# Shaping a minibinder against a cyanobacterial DUF1822 protein

A tryptophan on one of the target's helices was the most distinctive residue of this site. It lay in a stretch of leucines and isoleucines that ran on to the edge of a β-sheet. The target was a DUF1822 domain-containing protein from Cyanophyceae, possibly just one domain of it, and the binder was a 66-residue miniprotein. Every structure and every effect on binding described here was computed by a predictive model, and none was measured.

Target sequence: MSAVTLTDRQIWDELAKLLAPINIDRIATQHLEACNYTIRGYWDSNNKFYEEIALIHPICADLIGRSIGTNLTNNHPNSDWIKLKILLKADLSASKKDLVNDEEDDEIGELTLILDTNLKVIDENWSIDLESPFVIAKIQPN

Starting binder: NLTEEEERIVEKAADELLEIIIETGAPHFRFKIGDTEFEFDFDTKNPSKIRRNLLSAFRLFIRLAR

Backbone model:
């Protein structure tokens, strides 16, 4: 999108500062505690079903994407939504090993949350690395 | 709620972005302010409605940031 008019650079920088802080550790921890660090019912990318995915805690969260959407096409009030893309990683800071962390991928997966205008989580999507040593997957035959 | 200075920033930014949206005329907008992405789908060219939606989005995200 090309600008037709010059914009006030100071105003954009100031707005960026207002939008920057998000306590993602709190948001992610609250959600993980609400589900007891367990995903019930998970279909992987190969359409294999796992009855239960348990995530080894403690877990830290990195916010890797944040977006707001709005849809004015229907004149629908409160159609705004927030999407947060969260990278989940094992929190090894309190455990024994810095060396393992240096040579090892501590990823667990991604959690995408959709929040409504009351900041309530209304949808979730998990993408879990089933090969992670911090993930315990329980396969159930159908 | 927002302070007087925060309200000034939000309203000024909404006004400037509204000008860009109206001059461009596209119904779909995607832009980035800092690390935050905004996705807007506007089926209307009504400036008042677009402005209100921009303000609502900014205020909602600032509430999250607190």
């Amino acid at each position: 999108m090309s600008a037709v008019t010059l914009t006030d650079r100071q105003i954009w920088d100031e707005l960026a500062k207002l939008l920057a802080p998000i306590n993602i550790d709190r948001i992610a921890t609250q959600h993980l505690e609400a589900c007891n660090y367990t995903i019930r019912g998970y279909w992987d990318s190969n359409n294999k079903f796992y009855e239960e995915i348990a995530l080894i805690h403690p877990i830290c969260a990195d916010l890797i994407g944040r977006s707001i959407g709005t849809n004015l096409t229907n004149n629908h009030p409160n159609s705004d939504w927030i999407k947060l893309k969260i990278l989940l990683k094992a929190d090894l800071s309190a455990s024994k090993k810095d060396l393992v962390n240096d040579e090892e991928d501590d990823e667990i997966g991604e959690l995408t949350l959709i929040l409504d205008t009351n900041l309530k989580v209304i949808d979730e999507n998990w993408s879990i690395d089933l090969e992670s040593p911090f993930v315990i997957a329980k396969i159930q035959p159908n | 709620n927002l302070t007087e200075e925060e309200e000034r920033i939000v309203e000024k930014a909404a006004d400037e972005l509204l000008e860009i949206i109206i001059e461009t005329g596209a119904p779909h907008f995607r832009f980035k302010i800092g690390d935050t992405e905004f996705e807007f789908d506007f089926d209307t060219k009504n400036p008042s409605k677009i402005r209100r939606n921009l303000l609502s989005a900014f205020r909602l995200f600032i509430r999250l940031a607190r």

In the starting model, the binder's first helix and first strand lay against the target helix carrying that tryptophan, W12. The binder's second strand paired with target residues 66 to 72, and its second helix reached from target L15 and L19 across to I82 and L119. Each variant was compared with the parent, meaning the best design up to that point. All substitutions were in the binder.

## The second helix and the first strand

R63N, in the second helix, was predicted to weaken binding. The arginine had hydrogen-bonded to the backbone of target T117 and rested against L119, whereas asparagine kept no lasting contact. Binder N53 and S56 also lost their hydrogen bonds to target T70 and D80, although binder T36 gained one to target R66. Asparagine was probably too short to reach the target loop, and the substitution was dropped.

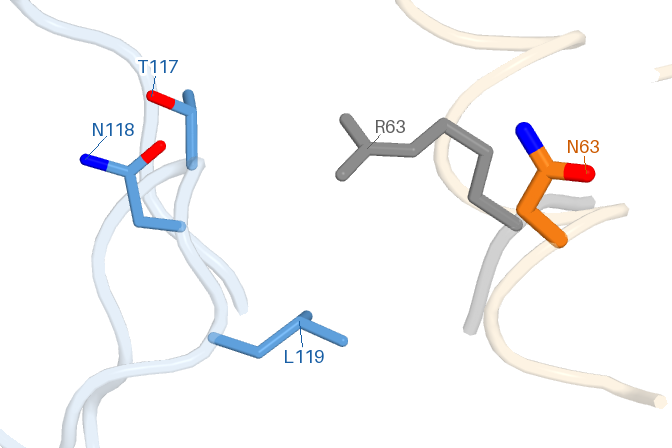
R63N is shown near target T117, N118 and L119, with the old side chain in gray, the new one in orange and target residues in blue. The close-ups each come from a single predicted structure, whose polar contacts are dashed; some don't hold up in repeat predictions, and the text doesn't count them.

With I33V, in the first strand, computed binding went up. Valine touched the same target residues as isoleucine had, W12, L15, A16 and L19, while binder I9 lost contact with target I11. The contacts did not explain the gain, though a branched hydrophobic residue one carbon smaller may have fitted more easily against the target helix. This variant became the parent.

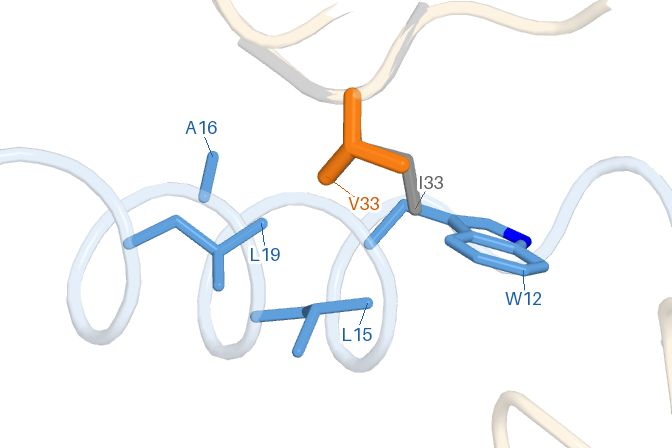
I33V is shown with target W12, L15, A16 and L19.

F31V, on the same strand, was far inferior by the score and was discarded. Neither residue made a persistent contact with the target, and the new contacts elsewhere, including a hydrogen bond from binder E16 to target T7, gave no reason for the drop. The ring may have supported the binder's own core, holding the interface residues in position.

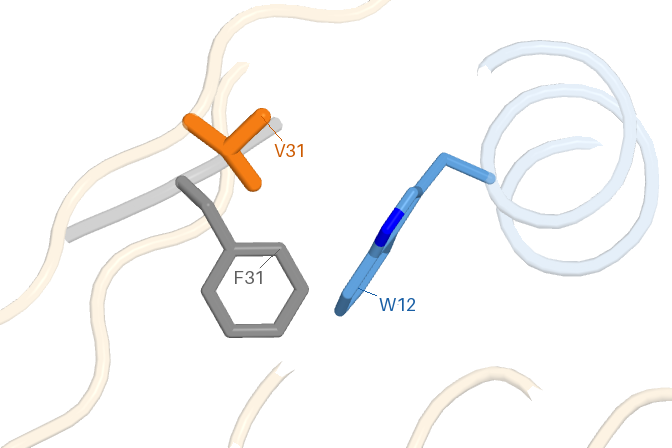
F31V is shown near target W12, with the old binder laid onto the new pose.

F61A, in the second helix, was predicted to strengthen binding. Phenylalanine had reached target L19, I22, R66, I68 and I82, and alanine retained only L19. Around it, binder T36 gained contact with target I68, E39 with W81 and F58 with W12, while binder L60 lost target I68 and L119. The ring may have acted as a wedge whose removal let the surrounding surfaces settle together. The new parent carried I33V+F61A.

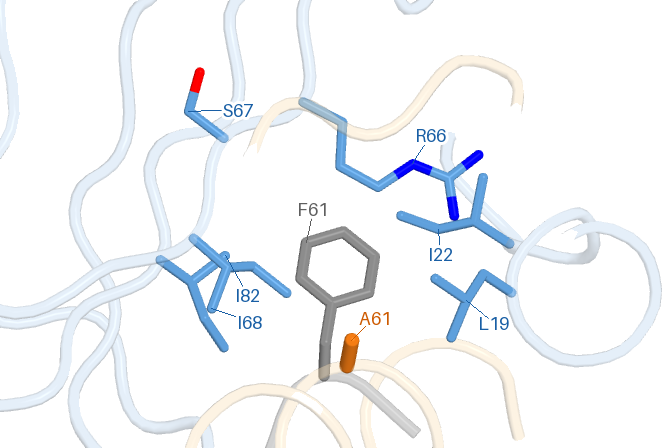
F61A is shown with target L19, I22, R66, S67, I68 and I82.

## The paired strand and the helices beside it

E37F, in the second strand, was predicted to be neutral, so the parent stayed. Both residues made backbone hydrogen bonds to target R66 and I68, and the ring added contact with S67. Strands pair through their main chains, which probably explained why exchanging a charged side chain for an aromatic one mattered so little.

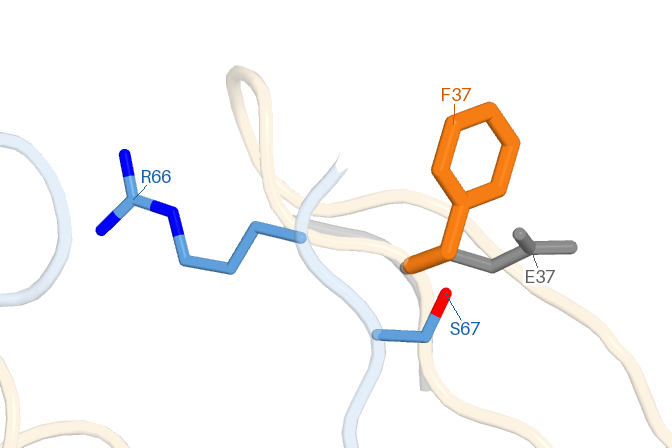
E37F is shown beside target R66 and S67.

L64I made the design much less likely to bind, by the model, and was not kept. From the second helix, leucine had touched target I22, R66, I82 and L119, but isoleucine held only I82 and L119. The two are isomers, so shape was the likely issue. Isoleucine branches next to the backbone, which changes how it fills a pocket and suits a helix less well.

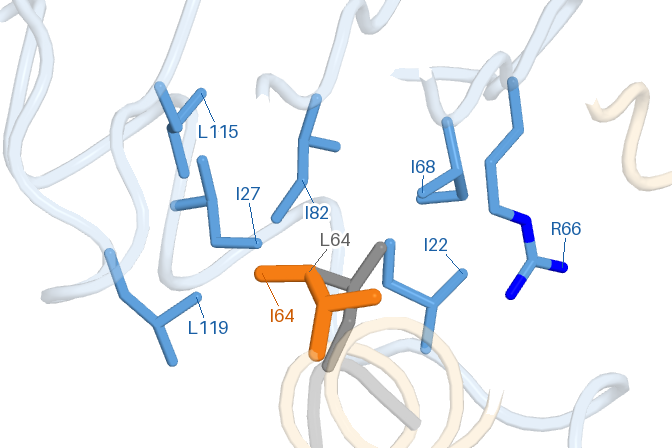
L64I is shown among target I22, I27, R66, I68, I82, L115 and L119.

A13I, in the first helix, left computed binding about the same and was set aside. Alanine had touched target W12, and isoleucine reached I11 and L15 as well. Meanwhile binder I9 lost target L18 and binder F58 lost target W12, so the added bulk may simply have traded some hydrophobic contacts for others.

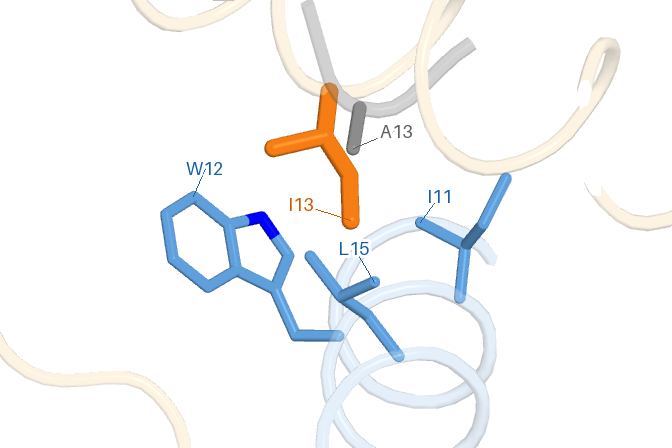
A13I is shown with target I11, W12 and L15.

D41S, at the end of the second strand, was level with the parent by the score. Aspartate had only grazed target T70, N71 and L72, whereas serine formed backbone hydrogen bonds with T70 and L72. Binder D43 also paired with target L72, and binder N53 regained its hydrogen bond to target T70. This tidier pairing brought no predicted benefit and was not carried forward.

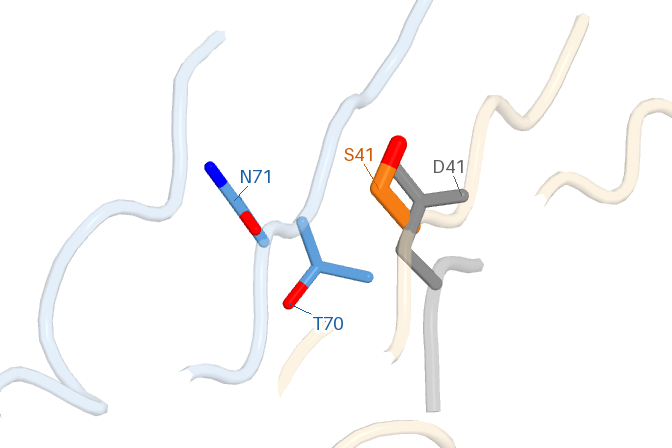
D41S is shown beside target T70 and N71.

For A65V, near the end of the second helix, computed binding went down sharply, and alanine was retained. Both residues touched target L19 and P21, but with valine, binder T36 lost target L19, I62 lost L18 and L64 lost R66. The extra methyl groups probably propped the helix away from a surface that alanine could approach closely.

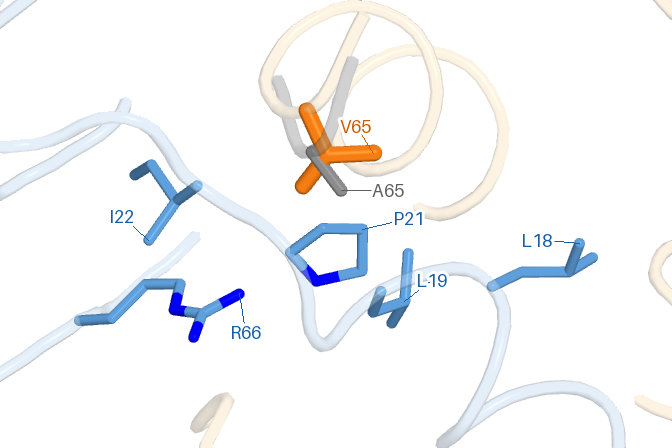
A65V is shown with target L18, L19, P21, I22 and R66.

L60K, in the same helix, was predicted to be strongly deleterious and was rejected. Leucine had lain against target I82 and T117. The model could not place the lysine variant on the target with confidence, so its contacts could not be interpreted. A plausible cause was the cost of taking a charged group out of water and pressing it against a largely nonpolar patch.

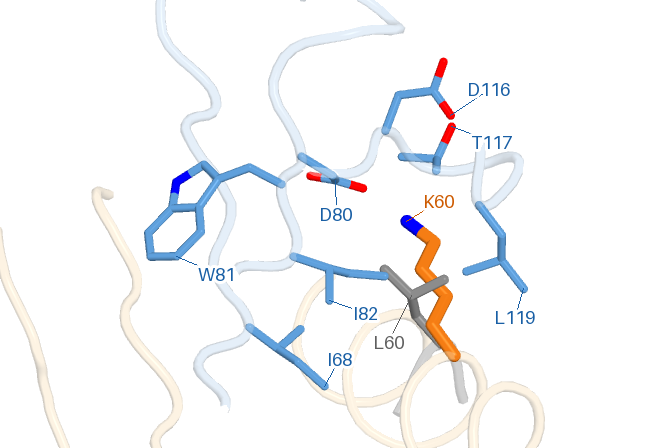
L60K is shown with target I68, D80, W81, I82, D116, T117 and L119.

## The far end of the strand and the first helix

F42L, in the loop after the second strand, had no appreciable effect on computed binding. Phenylalanine had merely brushed target L72, and leucine made firmer contact with it. Nonpolar contact at this margin of the interface appeared to count for little, and the parent was unchanged.

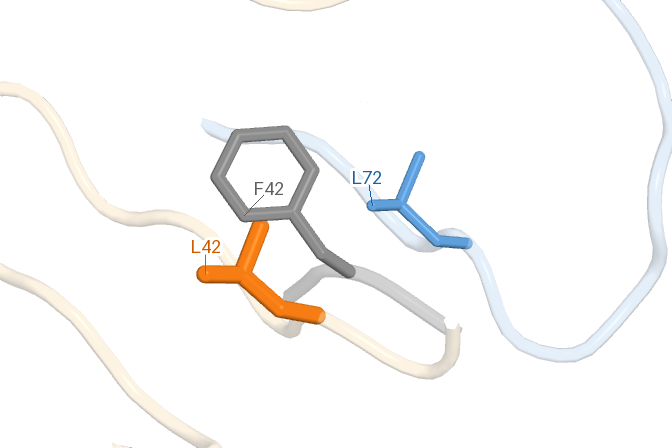
F42L is shown next to target L72.

D41I was predicted to be neutral and was not adopted. Like serine before it, isoleucine replaced the aspartate's glancing contact with backbone hydrogen bonds to target T70 and L72. It also touched target N71, while binder E39 lost target W81. Acidic, small polar and hydrophobic residues all fared alike here, suggesting that side-chain chemistry mattered little.

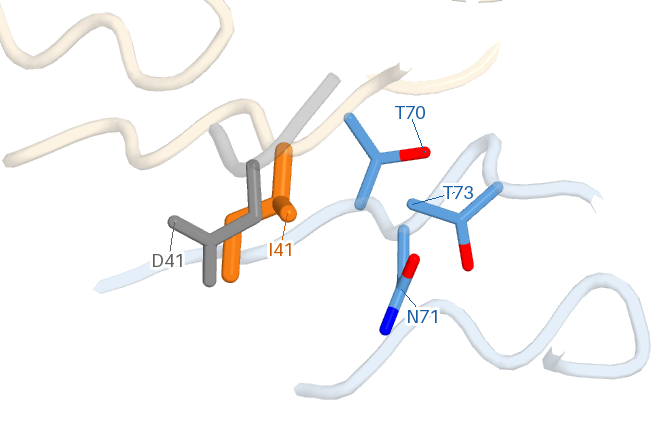
D41I is shown with target T70, N71 and T73.

K12M, in the binder's first helix, was neither superior nor inferior by the score, and lysine stayed. Both residues leaned on target I11, although binder T36 lost target I68 in the variant. Methionine resembles the nonpolar stem of lysine, so that stem was probably what the contact used.

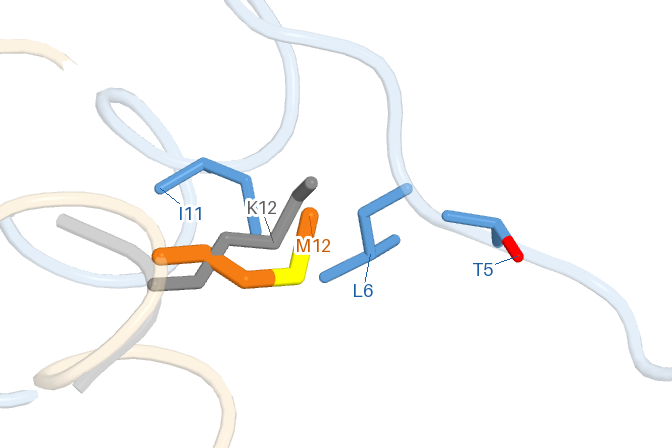
K12M is shown near target T5, L6 and I11.

With L17M, further along that helix, the design was about as likely to bind as the parent, by the model. Methionine took over leucine's contact with target W12, and binder E37 picked up target S67. Either similarly sized hydrophobic residue seemed able to cover this part of the tryptophan, and leucine was kept.

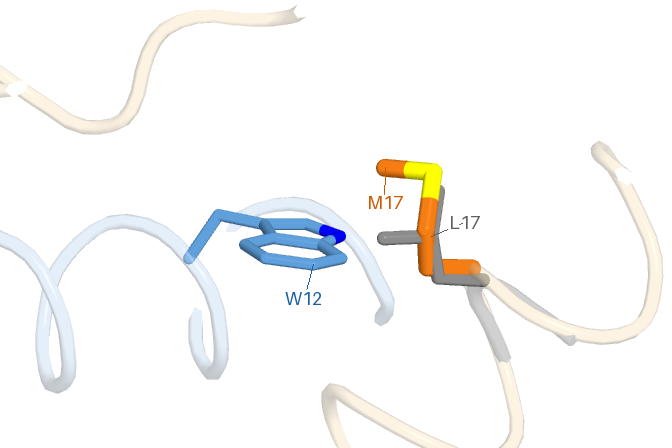
L17M is shown against target W12.

F40L, in the second strand, left computed binding essentially unchanged and was passed over. Leucine preserved the phenylalanine's contact with target T70, while binder T36 lost target I68. An aromatic ring was apparently not required to cover the threonine.

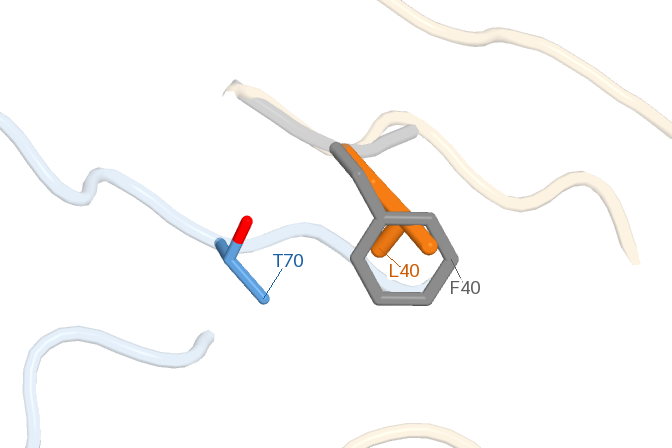
F40L is shown beside target T70.

## Around target R66 and I68

L64F was predicted to weaken binding, so leucine remained. Phenylalanine kept the contacts with target I22, R66, I82 and L119 and extended to I27, L84 and L115, while binder T36 gained a hydrogen bond to target R66. A wider reach did not mean a better fit, perhaps because the rigid ring crowded the pocket. Together with L64I, this suggested a preference for leucine's particular size and shape.

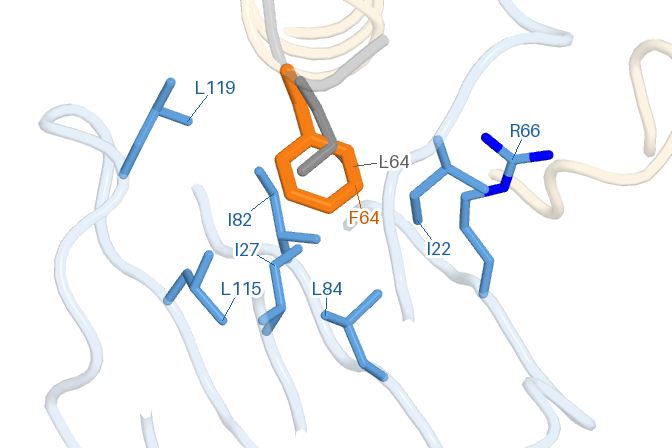
L64F is shown among target I22, I27, R66, I82, L84, L115 and L119.

T36I, at the start of the second strand, sent computed binding far down and was discarded. Isoleucine touched target L19, R66 and I68 just as threonine had, and binder D35 even gained a salt bridge to target R66. The contacts did not account for the loss. Isoleucine may have been too large, or threonine's hydroxyl may have been useful beside the arginine, with which it had formed a hydrogen bond in some variants.

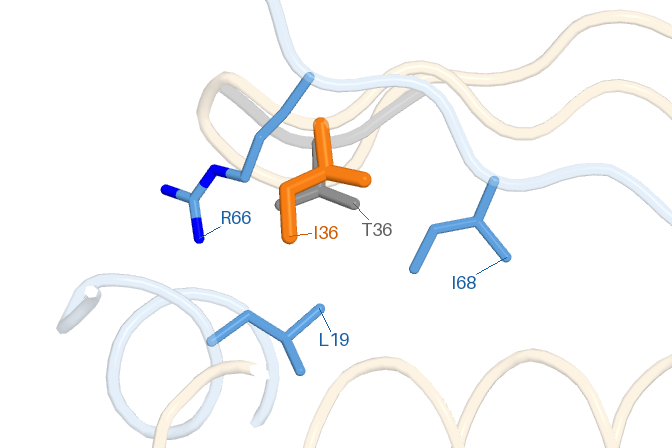
T36I is shown with target L19, R66 and I68.

E39I, in the middle of that strand, was predicted to be neutral and was not retained. Both residues made backbone hydrogen bonds with target I68 and T70 and touched W81. As at binder position 37, the main chain seemed to do the work.

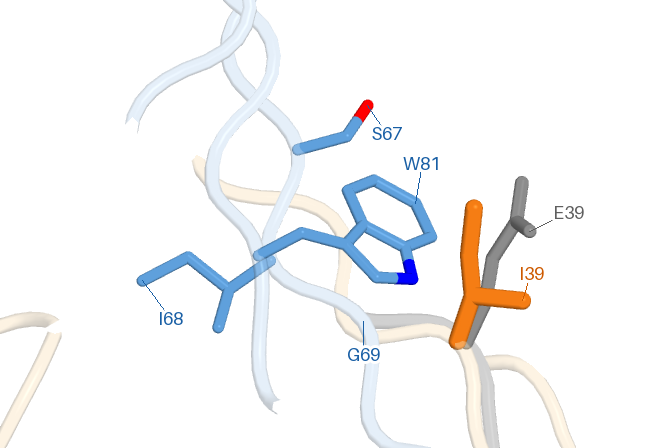
E39I is shown with target S67, I68, G69 and W81.

## What the target wants from a binder

The best design overall was I33V+F61A. It was far superior to the starting design by the score, and its interface was predicted with confidence.

Final binder: NLTEEEERIVEKAADELLEIIIETGAPHFRFKVGDTEFEFDFDTKNPSKIRRNLLSAFRLAIRLAR

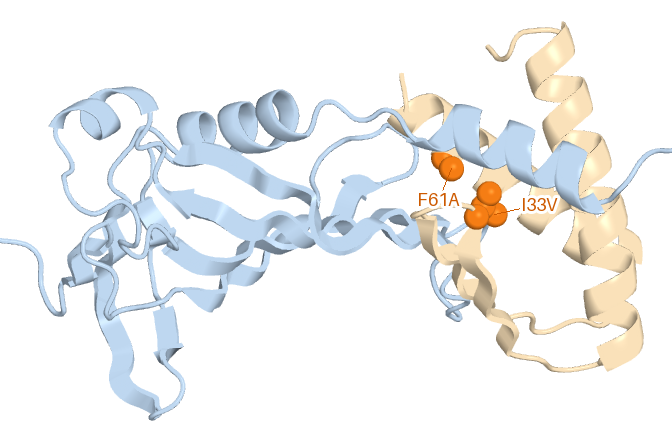
The final complex is shown with the target in pale blue, the binder in pale orange and the side chains that differ from the start as orange spheres.

The predictions favored a strand paired with target R66 to T70, flanked by closely fitted hydrophobic surfaces. In the binder's second helix, they favored leucine at 60 against target I82, leucine at 64 between target I22, I82 and L119, and alanine at 61 and 65 over target L19. They also favored arginine at 63 to reach the backbone of target T117. On the binder's strands, they preferred valine at 33 against target W12 and L15, threonine at 36 beside target R66, and phenylalanine at 31, probably for internal support.

Binder positions 12, 13, 17, 37 and 39 to 42 tolerated the substitutions tried, without predicted gain. The changes to avoid, by the model, were a positive charge at 60, shorter side chains at 31 or 63, isoleucine or phenylalanine at 64, and extra bulk at 33, 36, 61 or 65. Around target L19 especially, the predictions favored a compact fit over additional contact.